# Replacements in an antibody Fv against a Moraxella SH3b domain-containing protein

Our target is an SH3b domain-containing protein from Moraxella: MQLPANAIGPAGRINSGYACTNSGGNLILRAGPGQQFAKLSGIKYGTTLPVIGSATGRDGMLWYKVRHGKRIGWVRYDYVCGL

Our starting Fv, with heavy chain (HC) and light chain (LC) each numbered sequentially: VH: QVQLQESGPGLVKPSETLSLTCTVSGGSISSDGPFWGWIRQPPGKGLEWIGSINYLRDTFYNPSLKSRVTISVDTSKNQFSLKMNSMTAADTAVYYCARAGSYSDDDDGDSGSPAFDYWGQGTLVTVSS VL: QSALTQPPSVSGAPGQRVAISCTGSSANIGAGEGVHWYQQLPRTAPKLLIYGNSKRPSGVPDRFSGSQSGTSASLVITGLQPEDEADYFCQSSYFGTKAQVFGTGTKVTVL

Here is the predicted structure of the unmutated complex.
Amino acid sequence: MQLPANAIGPAGRINSGYACTNSGGNLILRAGPGQQFAKLSGIKYGTTLPVIGSATGRDGMLWYKVRHGKRIGWVRYDYVCGL
Amino acid sequence: QVQLQESGPGLVKPSETLSLTCTVSGGSISSDGPFWGWIRQPPGKGLEWIGSINYLRDTFYNPSLKSRVTISVDTSKNQFSLKMNSMTAADTAVYYCARAGSYSDDDDGDSGSPAFDYWGQGTLVTVSS
Amino acid sequence: QSALTQPPSVSGAPGQRVAISCTGSSANIGAGEGVHWYQQLPRTAPKLLIYGNSKRPSGVPDRFSGSQSGTSASLVITGLQPEDEADYFCQSSYFGTKAQVFGTGTKVTVL
């Protein structure tokens, strides 16, 4: 079982990336790992996002659990850059 | 409106490095699009994406070209540049610079990919011995 | 990195409908990132024609329409006009890598 690659690194440090939608528009923070889950908020391109977990969604894609302000939610893994 | 103009040599010898610059006017590289890209088109053939740079200076490259391509930005000159090492005859093409941005005005931007909405006129680069 | 597959040419008389297919894979079009279309008139730079599968930029006539299903996309031109004679390219992104890929191109001829 692979640990979430970006939640806690080899030294126990939290990895952070930034929001990097392919389109350059807002990244949608979702209540779960899939586009079927409710939108919690929009994340501006370039916003720093601590990654605290991951899961495979129903779409077969990896999703990251991230912190955005006071919220915790899910974004697709390829919309987080700089990890 | 944003305008892009390529500049650089039209002739490059085999094994040498291509260096092209794109000058952006009517807008700012640091504020007017998330991506600035290079695309090439061999004469009579299709388009090939070379790579892009975002306003945070992260680069994204075509995997087949990545080992010999560098894209950089100079915000003080409002320019971005392409260097491509080890040129061969297969690299003869028209080289375009372009801006990629979101066309959607809705709040949901995470379901799209970059669309190149502004293009330079293109510059022919011939690789000849 | 394979180009997306398009027919080399299609033709129609003025007023007719033509359709251009764009075939990819589950790694690009099938990943749901959206397909863009470009019109390239002779000796000019490409111009964005359709983005996000079906949306038209301002100034593009509504006789141009796009769609996506599965691993393929389609551009339809209705009411074909002489000025529509051009090369047309589709574009998509590879899932996960942000690599951009264009189609092989289709020449539209107006008879």

Every structure and outcome here is a computed prediction, with no laboratory measurement behind it.

## HC N to L at position 54

We begin with HC N54, which hydrogen-bonds to target Y18 and Y45. In the leucine mutant, recognition of the target is predicted to be better, so we carry it forward.

HC L54 rests against target G24 and Y45, while HC Y55 gains a hydrogen bond to the G24 backbone and HC D58 gains one to Y45. Some contacts elsewhere disappear, but a moderately sized nonpolar side chain seems to suit this patch.

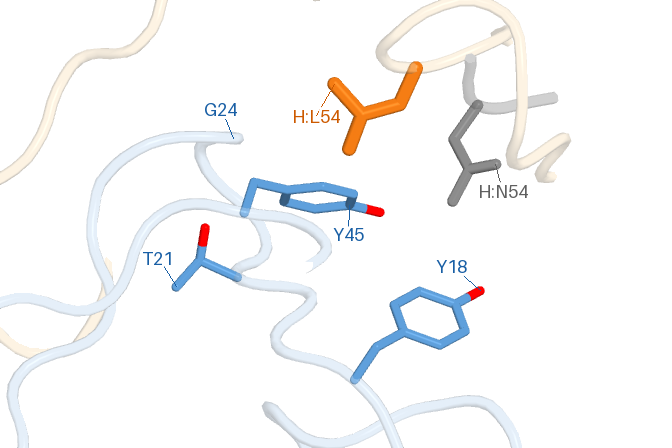
HC N to L at position 54, with the old side chain gray, the new one orange, and target Y18, T21, G24 and Y45 blue. Throughout, dashed lines are the polar contacts of just the one model drawn; the text follows the consensus of the predictions, so the two can differ.

## HC L to N at position 54, Y to D at 103, S to D at 104

HC L54 lies against target G24 and Y45, HC Y103 grazes S23, and HC S104 has no lasting contact. Once these replacements are introduced, the predicted interaction weakens.

No reliable pose emerges. Undoing the helpful leucine probably contributes, though we cannot separate that from the added negative charges.

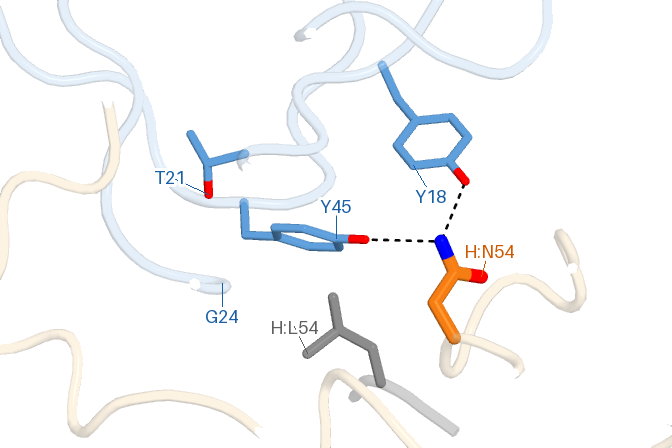
HC L to N at position 54, with target Y18, G24 and Y45.

## HC L to W at position 54, D to N at 58; LC G to N at 96

Alongside the leucine, this mutant changes HC D58, which hydrogen-bonds to target Y18 and Y45, and LC G96, whose backbone bonds to target D78. We get a binder predicted to be far looser than the best design so far.

Its placement is uncertain. Tryptophan may be too bulky here, but any of the replacements could be responsible.

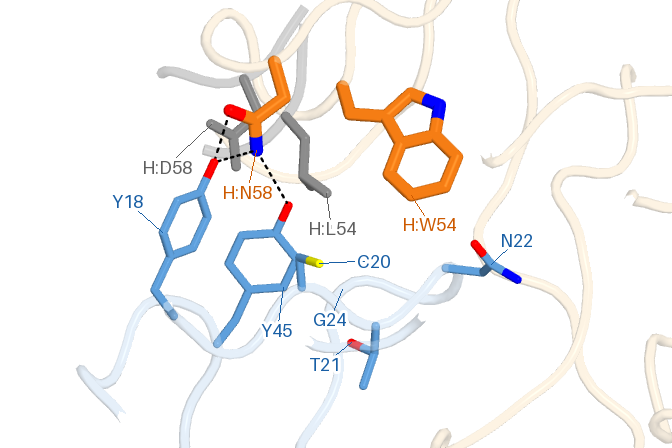
HC L to W at position 54 and D to N at 58, with target Y18, G24 and Y45.

## HC P to T at position 34, F to L at 35, S to P at 102

HC F35 leans on target S23, HC P34 brushes it, and HC S102 skims S23 through G25. In this mutant, predicted recognition is poorer.

We have no dependable structure to explain why. Removing one proline and adding another might reshape the binder loops facing this stretch.

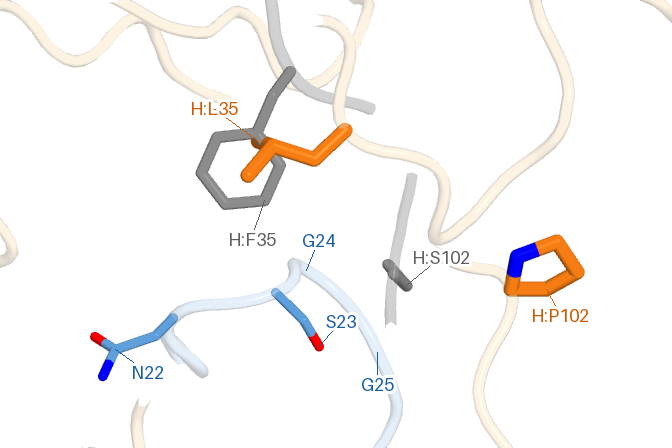
HC F to L at position 35 and S to P at 102, with target N22 through G25.

## HC D to M at position 58, D to V at 110, G to L at 112

HC D58 bonds to target Y18 and Y45. HC D110 touches target I28 and Y79 and forms a salt bridge with R30, while HC G112 grazes N22 and S23. Once all three are replaced, the modelled interaction weakens sharply.

The binder finds no convincing pose. Lost polar contacts and crowding at the former glycine are both plausible causes.

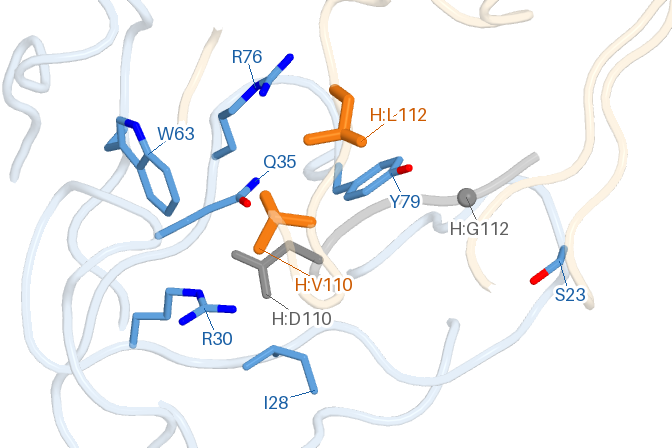
HC D to V at position 110 and G to L at 112, with target S23, I28, R30 and Y79.

## HC L to E at position 54, Y to H at 55, D to N at 58

Together, the original residues cover target Y18, G24 and Y45. The prediction is a much looser binder than the best design so far.

We cannot trust any new contacts. A charge where leucine sat may be costly, as may disturbing the neighboring hydrogen bonds.

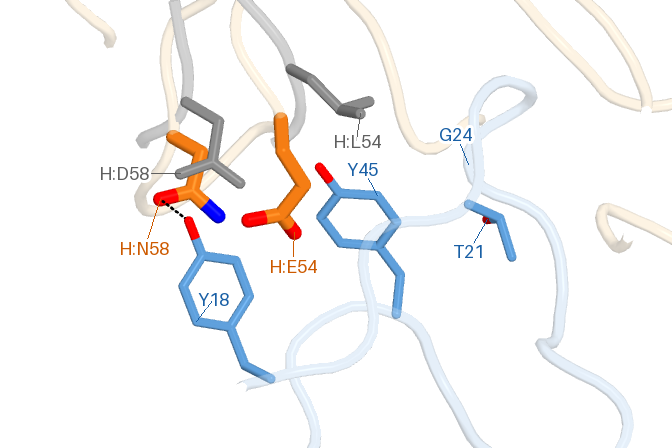
HC L to E at position 54 and D to N at 58, with target Y18, G24 and Y45.

## LC F to V at position 95

Now consider LC F95, whose ring sits against target M61 and Y77. In the valine mutant, predicted recognition improves, and this becomes the best design so far.

Valine touches the same residues, so the contacts alone do not explain the gain. Perhaps its compact shape fits with less strain.

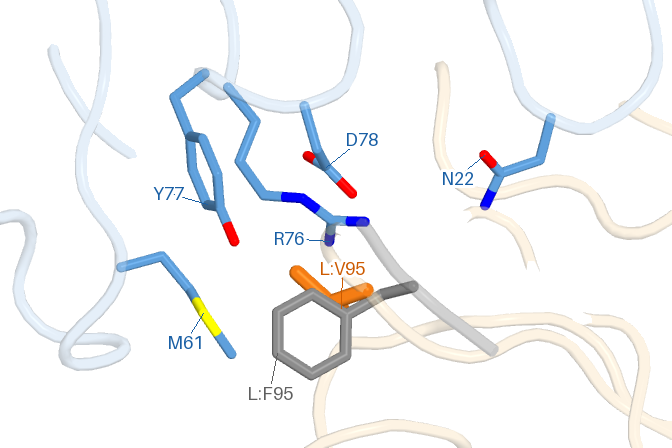
LC F to V at position 95, with target M61, Y77 and D78.

## HC D to W at position 110

We return to HC D110, with its salt bridge to target R30 and contacts with I28 and Y79. Once tryptophan is introduced, the predicted interaction persists essentially unaltered, and we keep aspartate.

Tryptophan only brushes target N26 and I28, while HC G112 and P114 pick up contacts with target S23. Either these compensate, or the salt bridge contributes little.

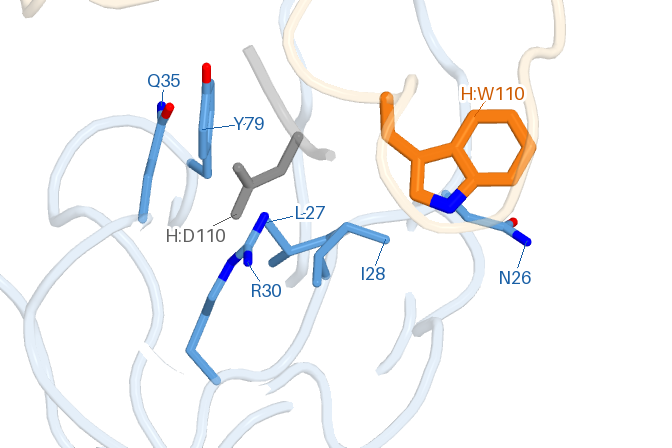
HC D to W at position 110, with target N26, I28, R30 and Y79.

## LC V to L at position 95

LC V95 meets target M61 and Y77, and leucine is one carbon larger. This binder is expected to be looser than the best design so far.

Leucine keeps those partners and reaches target D78, but the backbone hydrogen bond from LC G96 to D78 disappears. With valine ahead of both leucine and phenylalanine, the site appears to prefer a small nonpolar group.

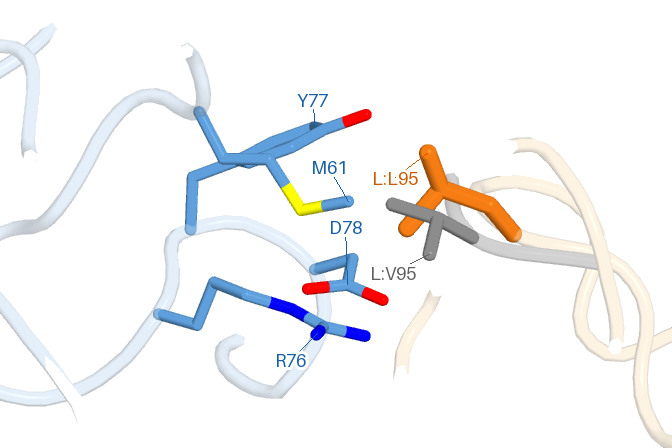
LC V to L at position 95, with target M61, Y77 and D78.

## LC G to I at position 96

Next door, LC G96 bonds to target D78 through its backbone. In the isoleucine mutant, predicted recognition is far poorer.

The new side chain presses against target Y77 and D78, the hydrogen bond is gone, and LC V95 leaves target M61 and Y77 for Y79. Glycine probably allows a close approach that a bulky residue prevents.

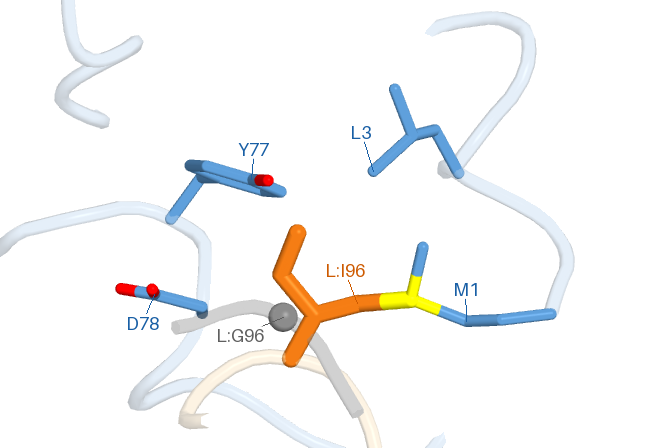
LC G to I at position 96, with target Y77 and D78.

## LC K to W at position 98

LC K98 hydrogen-bonds to target N22 and to the backbones of C20 and D78. Once tryptophan takes its place, the computed interaction weakens greatly.

No pose is well defined. Lysine's flexible, charged tip can donate to several oxygens at once, which a rigid ring presumably cannot reproduce.

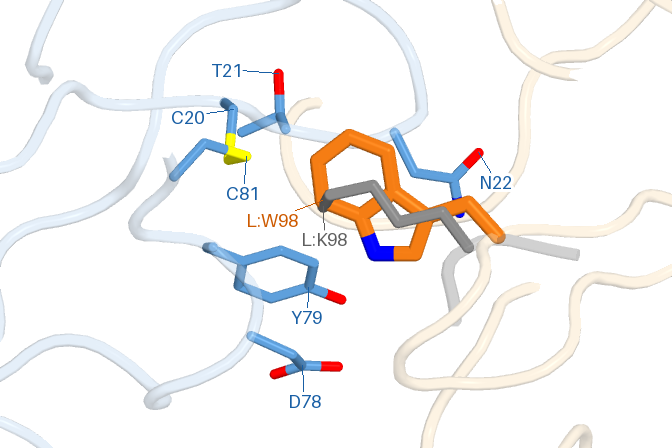
LC K to W at position 98, with target C20, N22 and D78.

## LC E to I at position 33

LC E33 hydrogen-bonds to target N22 and Y79 and pairs with R76, although it also sits near the negative D78. With isoleucine, the binder is predicted to be looser than the best design so far.

Isoleucine merely grazes target N22, R76 and Y79, and LC G96 loses its bond to D78. The polar network seems to outweigh both the relief of charge repulsion and the HC contacts gained elsewhere.

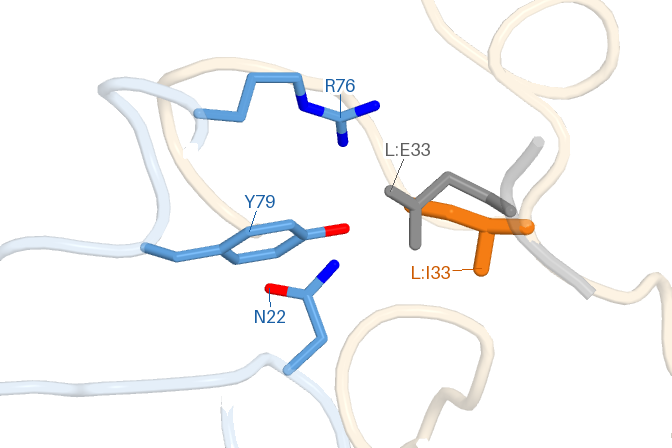
LC E to I at position 33, with target N22, R76 and Y79.

## HC R to L at position 57

HC R57 makes only glancing contact with target Y18 and G46. In the leucine mutant, modelled recognition is poorer.

Leucine finds no consistent partner. Such a small contact change explains little, though arginine's reach or charge may matter.

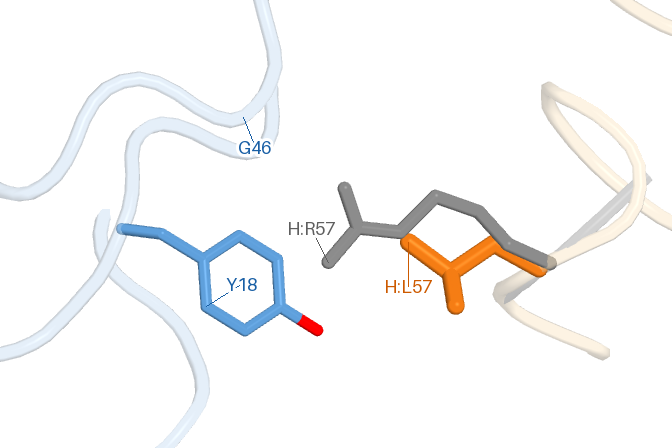
HC R to L at position 57, with target Y18 and G46.

## HC S to L at position 113; LC S to D at 26, A to L at 31

HC S113 brushes target S23, LC S26 brushes M61, and the LC A31 backbone bonds to R76. Once these replacements are made, the predicted interaction weakens.

HC L113 skims target N22, LC D26 has no stable partner, and LC L31 lies against M61. The backbone bonds from LC positions 31 and 96 are both lost, which may account for the decline, though no replacement is isolated.

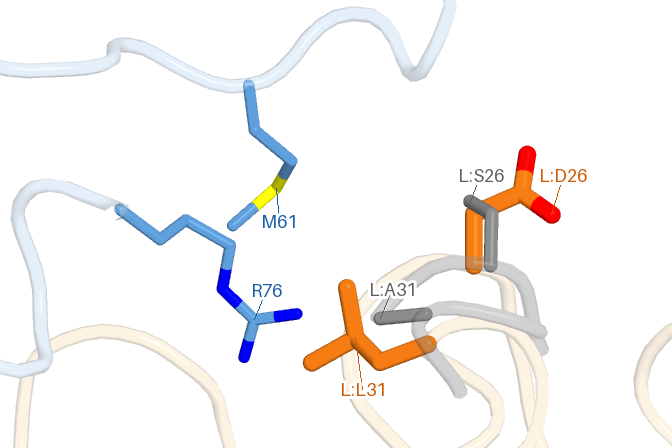
LC A to L at position 31 and S to D at 26, with target M61 and R76.

## LC K to Y at position 98

Here again is the lysine that bonds to target C20, N22 and D78. With tyrosine, the expected binding is far looser than in the best design so far.

The pose is unresolved. Even an aromatic ring bearing a hydroxyl appears unable to stand in for lysine's amino group.

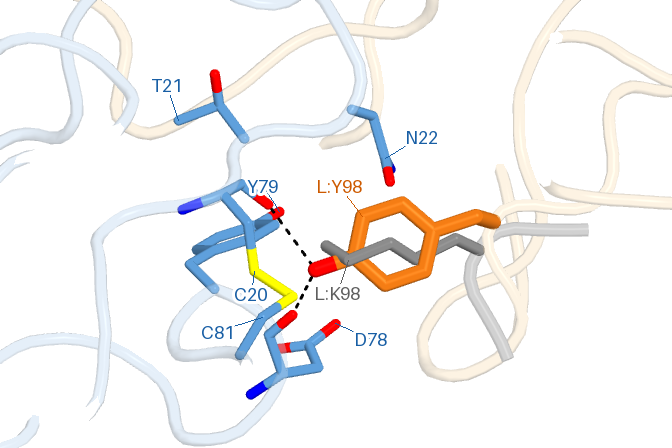
LC K to Y at position 98, with target C20, N22 and D78.

## HC D to S at position 108, S to R at 111; LC Y to F at 94

Neither HC D108 nor LC Y94 has a lasting contact, and HC S111 only grazes target Y79. In this mutant, predicted recognition is far better, and we carry all three replacements forward.

HC R111 lies against target Q35, and the backbones of HC S108 and D107 bond to target R30 and K39, respectively. HC S104 gains a bond to target S23, HC R57 settles against Y18, and LC F94 still has no steady partner. The HC D110 salt bridge is lost, along with the LC A31 bond to target R76 and the LC V95 contact with Y77.

A less negative HC loop may be settling into a more favorable position, but we cannot credit any single replacement.

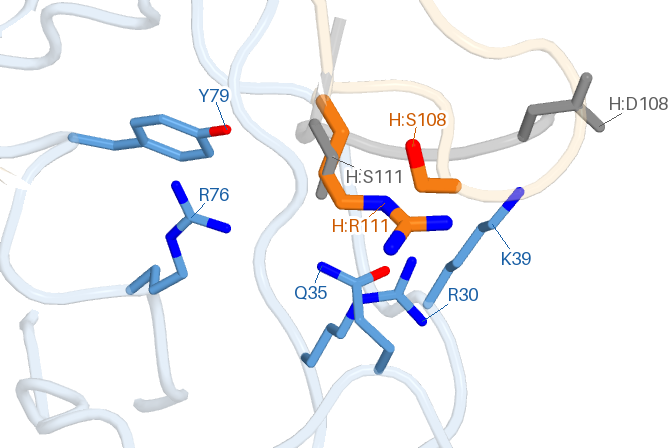
HC S to R at position 111 and D to S at 108, with target R30, Q35 and K39.

## HC S to G at position 104, S to F at 113; LC E to R at 33

HC S104 now bonds to target S23, HC S113 skims N22 and S23, and LC E33 engages N22, R76 and Y79. Once the replacements are introduced, the modelled interaction weakens severely.

There is no trustworthy pose. Arginine facing target R76 suggests repulsion, although the lost hydroxyl and added ring could also contribute.

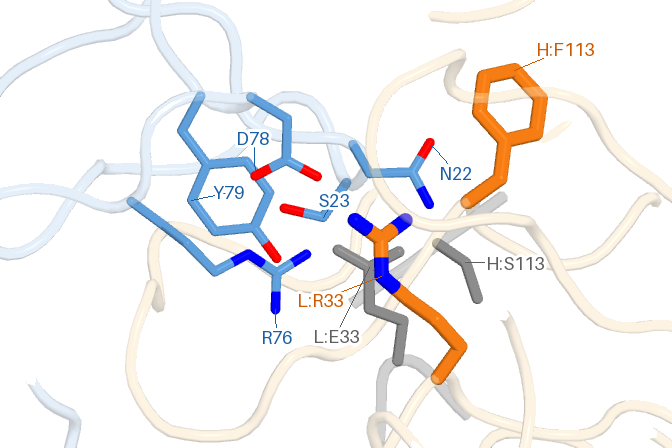
LC E to R at position 33 and HC S to F at 113, laid onto the earlier design's pose, with target N22, S23, R76 and Y79.

## HC S to R at position 102, S to E at 108, R to S at 111

HC S102 bonds to the target S23 backbone, the HC S108 backbone bonds to R30, and HC R111 meets Q35. This binder is predicted to be far looser than the best design so far.

HC R102 rests on target G24 and G25, HC E108 has no steady contact, and HC S111 engages T21 through S23 and Y79. The HC D110 salt bridge returns, yet the Q35 contact and the bonds to target I28 and K39 go, as does the HC S104 bond. The loop seems to slip back toward its earlier arrangement, and the new contacts apparently do not compensate.

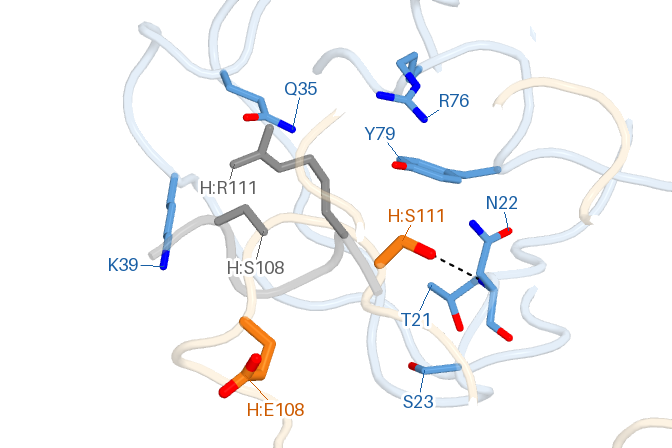
HC R to S at position 111 and S to E at 108, with target S23, Q35, K39 and Y79.

## What this target wants from a binder

Our best design overall combines HC N to L at position 54, D to S at 108 and S to R at 111 with LC Y to F at 94 and F to V at 95. It is predicted to bind far better than the start, with a confidently modelled interface.

Here is its sequence: VH: QVQLQESGPGLVKPSETLSLTCTVSGGSISSDGPFWGWIRQPPGKGLEWIGSILYLRDTFYNPSLKSRVTISVDTSKNQFSLKMNSMTAADTAVYYCARAGSYSDDDSGDRGSPAFDYWGQGTLVTVSS VL: QSALTQPPSVSGAPGQRVAISCTGSSANIGAGEGVHWYQQLPRTAPKLLIYGNSKRPSGVPDRFSGSQSGTSASLVITGLQPEDEADYFCQSSFVGTKAQVFGTGTKVTVL

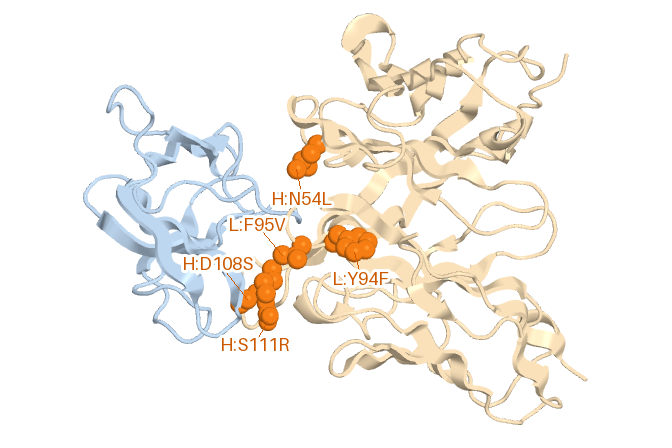
The whole final complex, with the target pale blue, the binder pale orange, and side chains that differ from the start as orange spheres.

So what should you take away? Around target C20, N22 and R76 through Y79, the predictions favor specific polar contacts: lysine at LC 98, glutamate at LC 33, and glycine at LC 96, bonding through its backbone. They favor modest nonpolar side chains too, with valine at LC 95 against target M61 and leucine at HC 54 against target G24 and Y45, supported by hydrogen bonds from HC Y55 and D58.

Toward target R30, Q35 and K39, they favor serine at HC 108 and arginine at HC 111, although these arrive only as a package with LC F94. The HC D110 salt bridge appears dispensable.

The predictions argue against aromatic residues at LC 98, added bulk at LC 95 or 96, and nonpolar replacements for LC E33 or HC R57. Against this target, an added contact is worth judging by the hydrogen bonds it may displace.